# Editing a nanobody against a Brachionus ankyrin repeat protein

How can a binder cover greasy side chains while satisfying the charges beside them? This largely helical site on ankyrin repeat and kinase domain-containing 1-like, from Brachionus, posed that problem, with leucine, isoleucine and valine close to an aspartate and lysines.

Target sequence, possibly a single domain: MDNLKKNIIRHNRSRGDIRISSSSSYLLLNQDKKNESYKNEIQQFIKDIEDSSKYDCEAWSKYQSTELGDDLKLKIREYVLSHNGFSLLHLAAKNCRKNFCQFLIKDAKIDKDVTCKIKSTPLHTLIKTNVFIKKDYLNHDDQILKKKICEFKETFDIFIKNNADVNYQDENGNSCLHYAVAKANFVAVSLLINVSGISLNISKIY

Starting nanobody: DVQLQASGGGSVQAGGSLRLSCVASQNVSRFFLLGWYRQVPGSQRERVALITFTSITYAGSVEGRFTISRDNAKNSIYLQMNNLKPEDSAVYYCRAFLFTDYWGQGTQVTVSS

Here is the predicted structure of the unmutated complex.
Amino acid sequence: MDNLKKNIIRHNRSRGDIRISSSSSYLLLNQDKKNESYKNEIQQFIKDIEDSSKYDCEAWSKYQSTELGDDLKLKIREYVLSHNGFSLLHLAAKNCRKNFCQFLIKDAKIDKDVTCKIKSTPLHTLIKTNVFIKKDYLNHDDQILKKKICEFKETFDIFIKNNADVNYQDENGNSCLHYAVAKANFVAVSLLINVSGISLNISKIY
Amino acid sequence: DVQLQASGGGSVQAGGSLRLSCVASQNVSRFFLLGWYRQVPGSQRERVALITFTSITYAGSVEGRFTISRDNAKNSIYLQMNNLKPEDSAVYYCRAFLFTDYWGQGTQVTVSS
Repeated sequence: MDNLKKNIIRHNRSRGDIRISSSSSYLLLNQDKKNESYKNEIQQFIKDIEDSSKYDCEAWSKYQSTELGDDLKLKIREYVLSHNGFSLLHLAAKNCRKNFCQFLIKDAKIDKDVTCKIKSTPLHTLIKTNVFIKKDYLNHDDQILKKKICEFKETFDIFIKNNADVNYQDENGNSCLHYAVAKANFVAVSLLINVSGISLNISKIY
Repeated sequence: DVQLQASGGGSVQAGGSLRLSCVASQNVSRFFLLGWYRQVPGSQRERVALITFTSITYAGSVEGRFTISRDNAKNSIYLQMNNLKPEDSAVYYCRAFLFTDYWGQGTQVTVSS
């Protein structure tokens, strides 16, 4: 009993101290319940983004018929991983989640070029994380390789259709094309060189 | 968009050789996957040989007997088939993948005992 009330009061003090009256305590408890509920929903959203056992259409299926409330969308928009500064859009791009990326940009209103702690955009994370090299396919399963390449392209296309800045430079001065070339990411290079306005200056910034 | 034309099939005695060719309407160096598949009536199409980026793989039943290669200058891929067996009889299809699958029309290989 007292620990819960102390935690509520302590948490609210760190957010711009408000002296709690009896009428204000119901409002603070209601907001704390909403925050806990949104914590579970955001954690489930992250788990669905990261579930490598499911393709994007399967992971997204539970959200297709569900209208998320504006409060939850705002919490989704504001969410940032503390250790690297990733938005949920970075995380969705990293995992080739085209439907999640579309929702996060269009409905949750996350900036398609939002930056993390190292100034990487979600498009940077898509390309840096999804490198297609021969060791990934030693089991000779070309259908898995094809599906991964298709999901990568579909996710890439979401960012292009939403006018993401393909020339954006992170804190090292590197664009997505710099990383695609440096990592010999043939699939990413094939997509990037066909984007209107792509800068082909692949020299590293010193 | 991409068209593939397969050729080089025919009839041969067991132990013989054939070379299949597939000409692409675009540079074969663009494709992420290039390969040969085969199908007998009533069965699913099965992989014979595949080039994935720089790696080459074969079905176990043809390893050591078949060789896939490509010639970027001629926009072609080939399947050299040596020591043919009657169970190699099938329609052979070439495949190219660049975000979408493209298939050749097939070429018949018949190996008689």

Every structure here, and every gain, loss or tie, was computed rather than measured. Numbering runs sequentially along each chain and follows no antibody scheme. Each round edited the parent sequence, meaning the best design so far.

## Round 1: Leu33 to Ile

The binder's Leu33, in CDR1, rested against the target's Leu145. With Ile, the design ranked far better and became the parent sequence. Ile33 only grazed the target's Asp142, Leu145 and Lys146, and a few contacts elsewhere disappeared, so the contacts did not explain the gain.

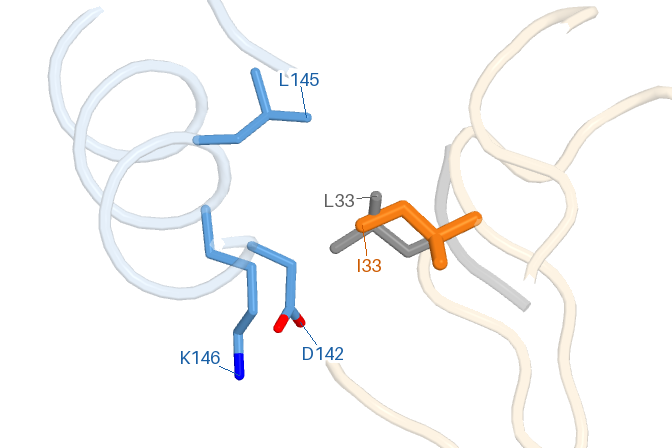
Leu33 to Ile near Asp142, Leu145 and Lys146, with the old side chain gray, the new one orange and target residues blue. These views use one predicted model apiece and draw its polar contacts as dashes; the text goes by what most predictions agree on, which may be fewer bonds.

## Round 2: Asp101 to Gln

Asp101, in the binder's CDR3, formed a salt bridge with the target's Lys146. Gln was predicted to be strongly deleterious. No reliable pose emerged, perhaps because a neutral amide cannot balance the lysine's charge.

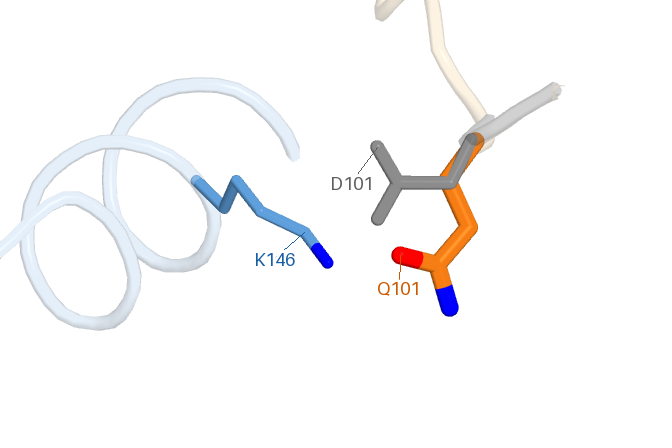
Asp101 to Gln, overlaid on the parent's pose, beside the target's Lys146.

## Round 3: Asp101 to Glu

The same salt-bridging Asp was lengthened to Glu. The edit was predicted to be neutral and was not kept. Glu101 held the bridge and packed against Lys146, while the binder's Tyr37 regained a hydrogen bond to the target's Asp142. Charge apparently mattered more than length.

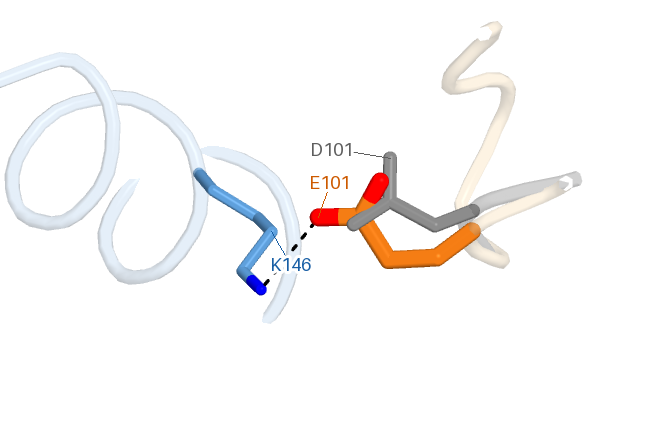
Asp101 to Glu beside the target's Lys146.

## Round 4: Phe32 to Ser

The binder's Phe32, in CDR1, covered the target's Ile149, Val187 and Ser190. Ser ranked far worse. The complex could not be placed with confidence, plausibly because a small polar group left this mostly nonpolar patch bare.

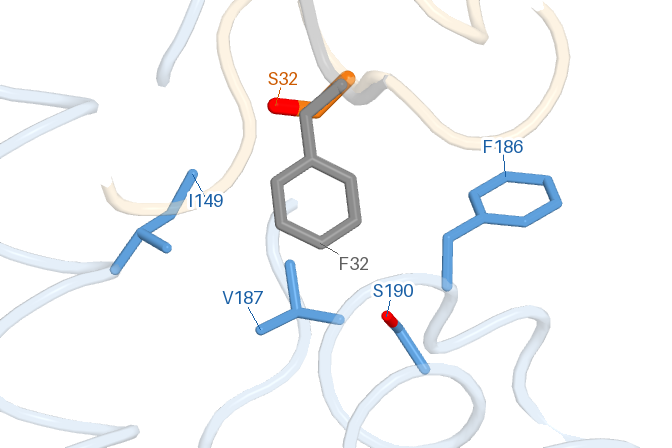
Phe32 to Ser, overlaid on the parent's pose, near the target's Ile149, Phe186, Val187 and Ser190.

## Round 5: Phe32 to Ile, Thr52 to Lys, Phe99 to Tyr

Alongside Phe32, this round changed Thr52 in CDR2, which touched the target's Tyr137, and Phe99 in CDR3, which lay against its Ile149, Lys153, Val187 and Leu191. The trio ranked far worse. It gave no dependable pose, and no single edit could be blamed.

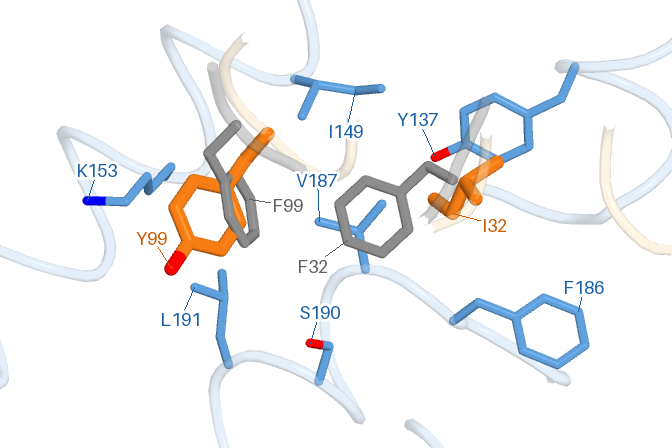
Phe99 to Tyr and Phe32 to Ile, with target residues including Ile149, Val187 and Leu191.

## Round 6: Phe97 to Gly

The binder's Phe97, in CDR3, leaned on the target's Lys146 and Ile149. Removing its side chain was predicted to be highly deleterious. The pose became uncertain; Gly probably sacrificed packing and may have loosened the loop.

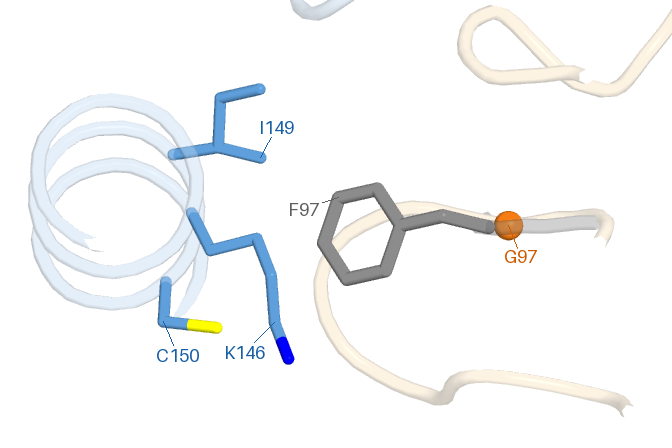
Phe97 to Gly, overlaid on the parent's pose, near the target's Lys146, Ile149 and Cys150.

## Round 7: Phe99 to Leu

Leu replaced the binder ring that spanned the target's Ile149, Lys153, Val187 and Leu191. The variant ranked far below the parent sequence. With no trustworthy pose, the reason was an inference: a smaller, branched side chain may not reach across so broad a patch.

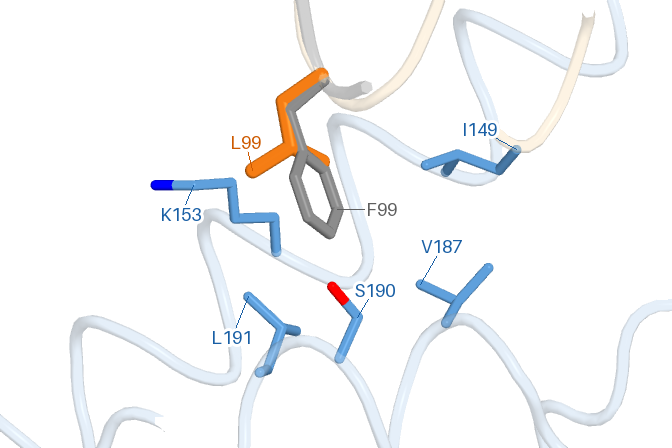
Phe99 to Leu, overlaid on the parent's pose, near the target's Ile149, Lys153, Val187 and Leu191.

## Round 8: Phe32 to Trp, Phe53 to Met, Phe99 to Tyr

Phe32 and Phe99 shared the target's Ile149 and Val187, while Phe53, in CDR2, met its Phe132, Tyr137, Phe186 and Val187. Editing all three ranked far worse. No convincing pose remained, possibly because their common surface on the target tolerated little reshaping.

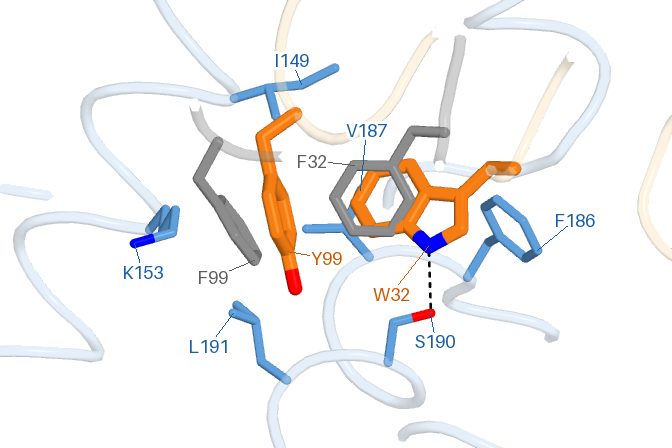
Phe99 to Tyr and Phe32 to Trp, with target residues including Ile149, Phe186 and Val187.

## Round 9: Ser55 to Arg

Ser55, in the binder's CDR2, touched the target's Tyr137. Arg was predicted to be beneficial and joined Ile33 in the parent sequence. It packed against the target's Leu138 and hydrogen-bonded to that residue's backbone and to Asn139. The binder's Thr52 also reached Leu138, and Phe53 reached Ile133. Arginine's long stem and polar tip likely suited this mixed surface.

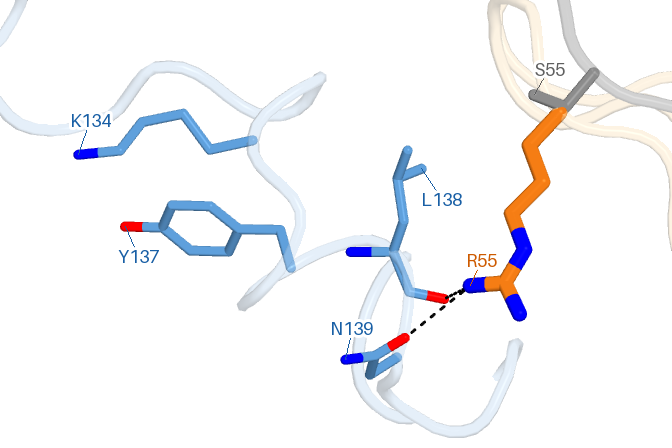
Ser55 to Arg near the target's Lys134, Tyr137, Leu138 and Asn139.

## Round 10: Phe32 to Trp

This time the binder's Phe32, over the target's Ile149, Val187 and Ser190, was enlarged on its own. The result ranked far worse. Trp kept Val187 and Ser190 but traded Ile149 for Phe186, suggesting that the bigger ring could not settle in the same place.

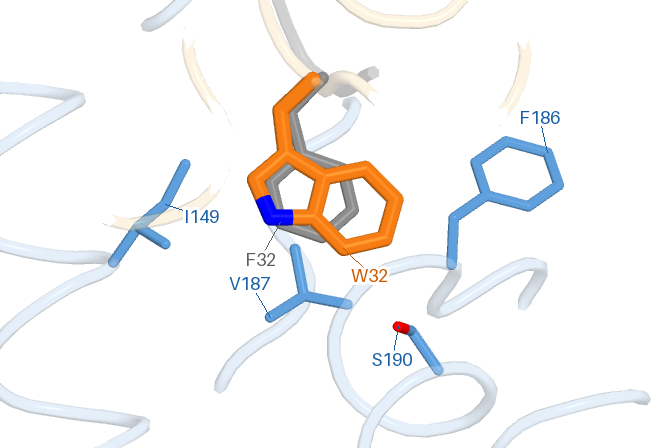
Phe32 to Trp near the target's Ile149, Phe186, Val187 and Ser190.

## Round 11: Ile33 to Ser

The binder's Ile33 merely brushed the target's Asp142 and Leu145. Ser there was predicted to be strongly deleterious. The pose was no longer reliable. Given the advantage of Ile over Leu too, its particular nonpolar shape may have supported the neighboring binding loops.

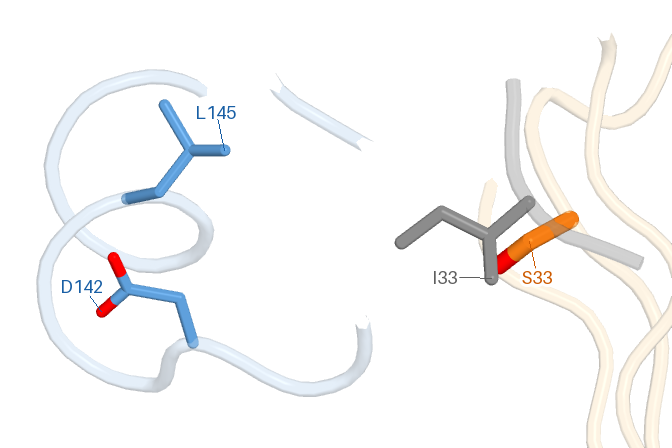
Ile33 to Ser near the target's Asp142 and Leu145.

## Round 12: Thr57 to Lys, Arg95 to Asn, Asp101 to Glu

Thr57, in CDR2, had no stable target contact. Arg95, in CDR3, paired with the target's Asp142 but sat near the like-charged Lys146, Asp101's partner. Together the edits ranked better, and all three entered the parent sequence.

Lys57 hydrogen-bonded to the backbone of the target's Leu138 and His140. Asn95 and the framework's Tyr37 hydrogen-bonded to Lys146, Glu101 kept the salt bridge, and Ile33 packed against Leu145 and Lys146. Relieved repulsion and new backbone bonds could both have helped, but their shares were not separable.

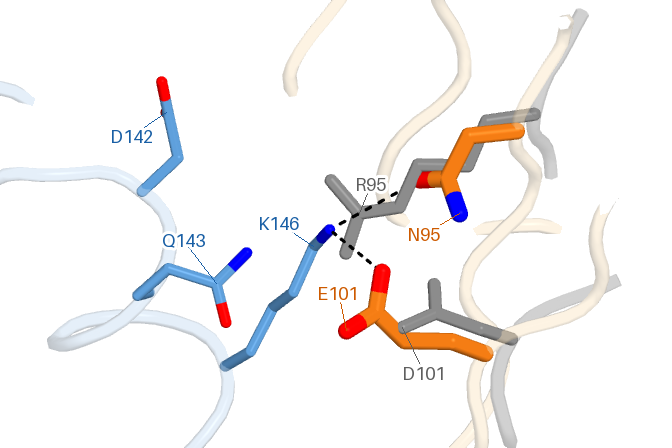
Arg95 to Asn and Asp101 to Glu near the target's Asp142, Gln143 and Lys146.

## Round 13: Phe97 to Leu

The binder's Phe97 now contacted the target's Lys146, Ile149 and Cys150. Leu ranked far worse. As with Gly, no clear pose was found, hinting that this spot needed the broad ring and that greasiness alone was insufficient.

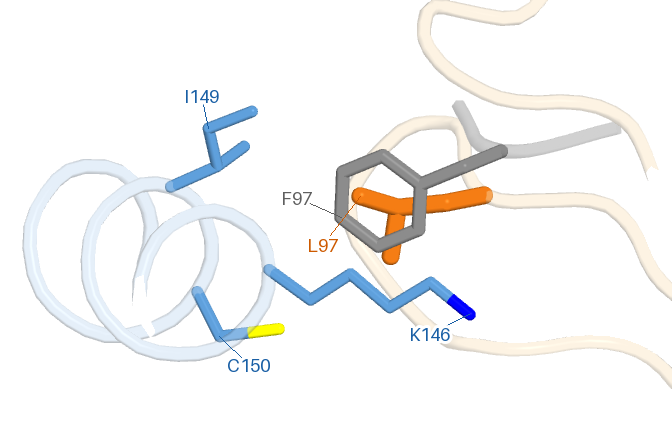
Phe97 to Leu near the target's Lys146, Ile149 and Cys150.

## Round 14: Arg55 to Ser

The binder's Arg55, which lay on the target's Leu138 and hydrogen-bonded to Asn139, reverted to Ser. The reversal was predicted to be deleterious. Ser55 and Thr52 returned to the target's Tyr137, and Thr52 and Phe53 lost Leu138. Arg seemed to anchor CDR2 there.

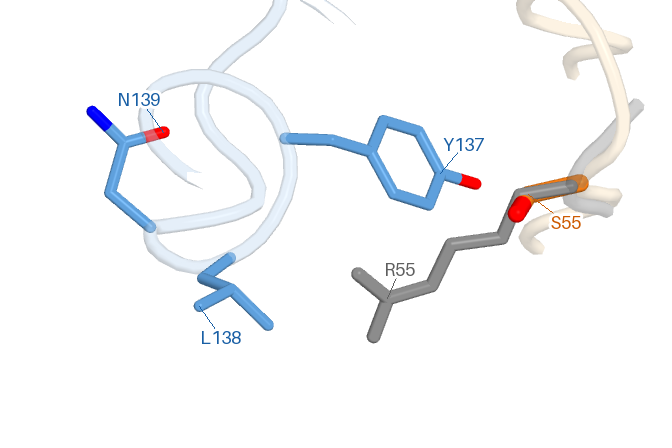
Arg55 to Ser near the target's Tyr137, Leu138 and Asn139.

## Round 15: Asn95 to Trp

The binder's Asn95 hydrogen-bonded to the target's Lys146. With Trp, the design ranked far worse. The ring packed against the lysine without that bond, Tyr37 lost its own bond to it, and Thr52 and Lys57 lost Leu138. Its bulk probably displaced the surrounding network.

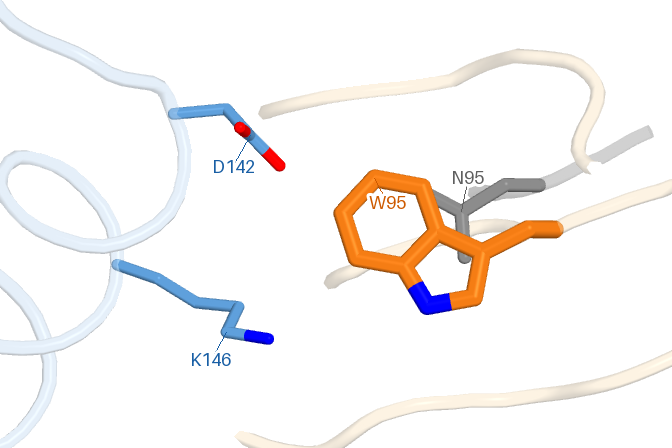
Asn95 to Trp near the target's Asp142 and Lys146.

## Round 16: Thr52 to Ala, Arg55 to Asn, Asn95 to Arg

The binder's Thr52 and Arg55 both touched the target's Leu138, with Arg55 also bonded to Asn139, while Asn95 engaged Lys146. The combination was predicted to be highly deleterious. Ala52 only skimmed Leu145, and Asn55 kept Leu138 but lost Asn139. Arg95 again paired with Asp142 beside the positive Lys146, which Ile33 and Tyr37 no longer contacted. Any of these changes could have contributed.

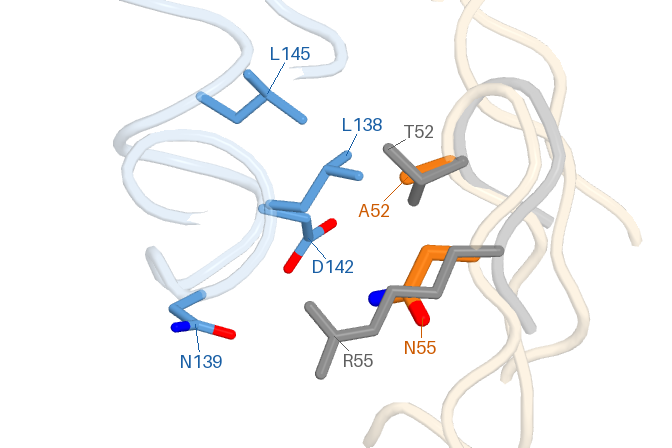
Arg55 to Asn and Thr52 to Ala near the target's Leu138, Asn139, Asp142 and Leu145.

## Round 17: Phe99 to Tyr

A hydroxyl was added to the binder's ring over the target's Ile149, Lys153, Val187 and Leu191. This edit ranked worse. Tyr kept those contacts and added a hydrogen bond to the backbone of Val187, which perhaps did not repay the cost of drawing the hydroxyl out of water.

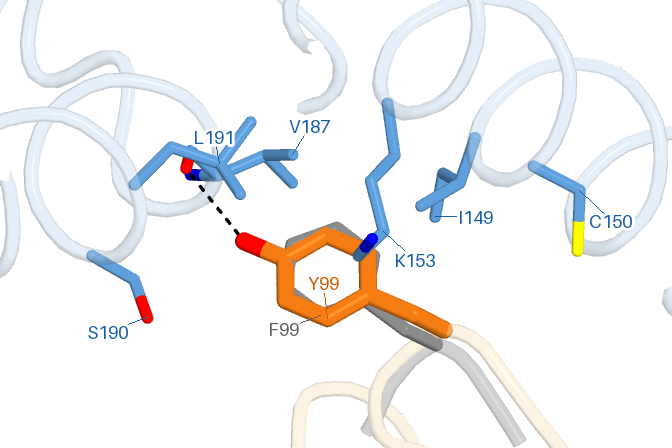
Phe99 to Tyr near the target's Ile149, Lys153, Val187 and Leu191.

## What this target wants from a binder

The best design came from round 12 and carried Ile33, Arg55, Lys57, Asn95 and Glu101. It ranked far better than the start, with a confidently predicted interface.

Final sequence: DVQLQASGGGSVQAGGSLRLSCVASQNVSRFFILGWYRQVPGSQRERVALITFTRIKYAGSVEGRFTISRDNAKNSIYLQMNNLKPEDSAVYYCNAFLFTEYWGQGTQVTVSS

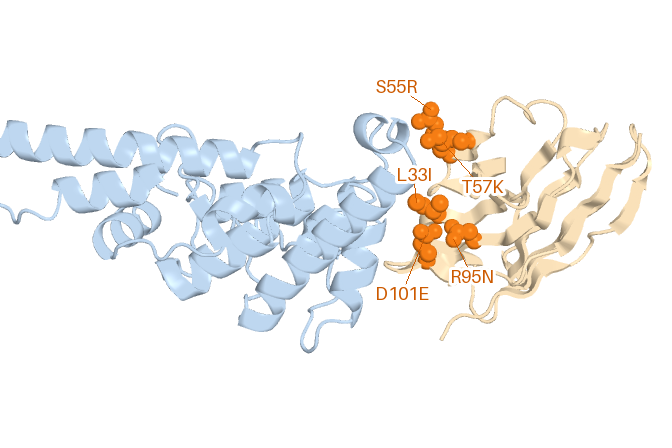
The final complex, with the target pale blue, the binder pale orange and side chains differing from the start as orange spheres.

The predictions favored Phe at binder positions 32, 97 and 99, surrounding the target's Ile149, and Ile at 33 beside Leu145. Phe53 extended this nonpolar face toward the target's Phe132 and Phe186, though it was never edited alone.

Around the target's Lys146, they favored an acid at 101, with Asp and Glu comparable, and hydrogen bonds from Tyr37 and Asn95. The target's Asp142 was paired with the framework's Arg47 in the final model. Near its Leu138, long hydrogen-bond donors were preferred: Arg55 and possibly Lys57, although Lys57, like Asn95, arrived only as part of a group.

The predictions argued against shrinking the rings at 32, 97 and 99, enlarging 32, adding a hydroxyl at 99, placing Ser at 33 or 55, neutralizing 101, and crowding Lys146 with Trp or, less certainly, Arg at 95.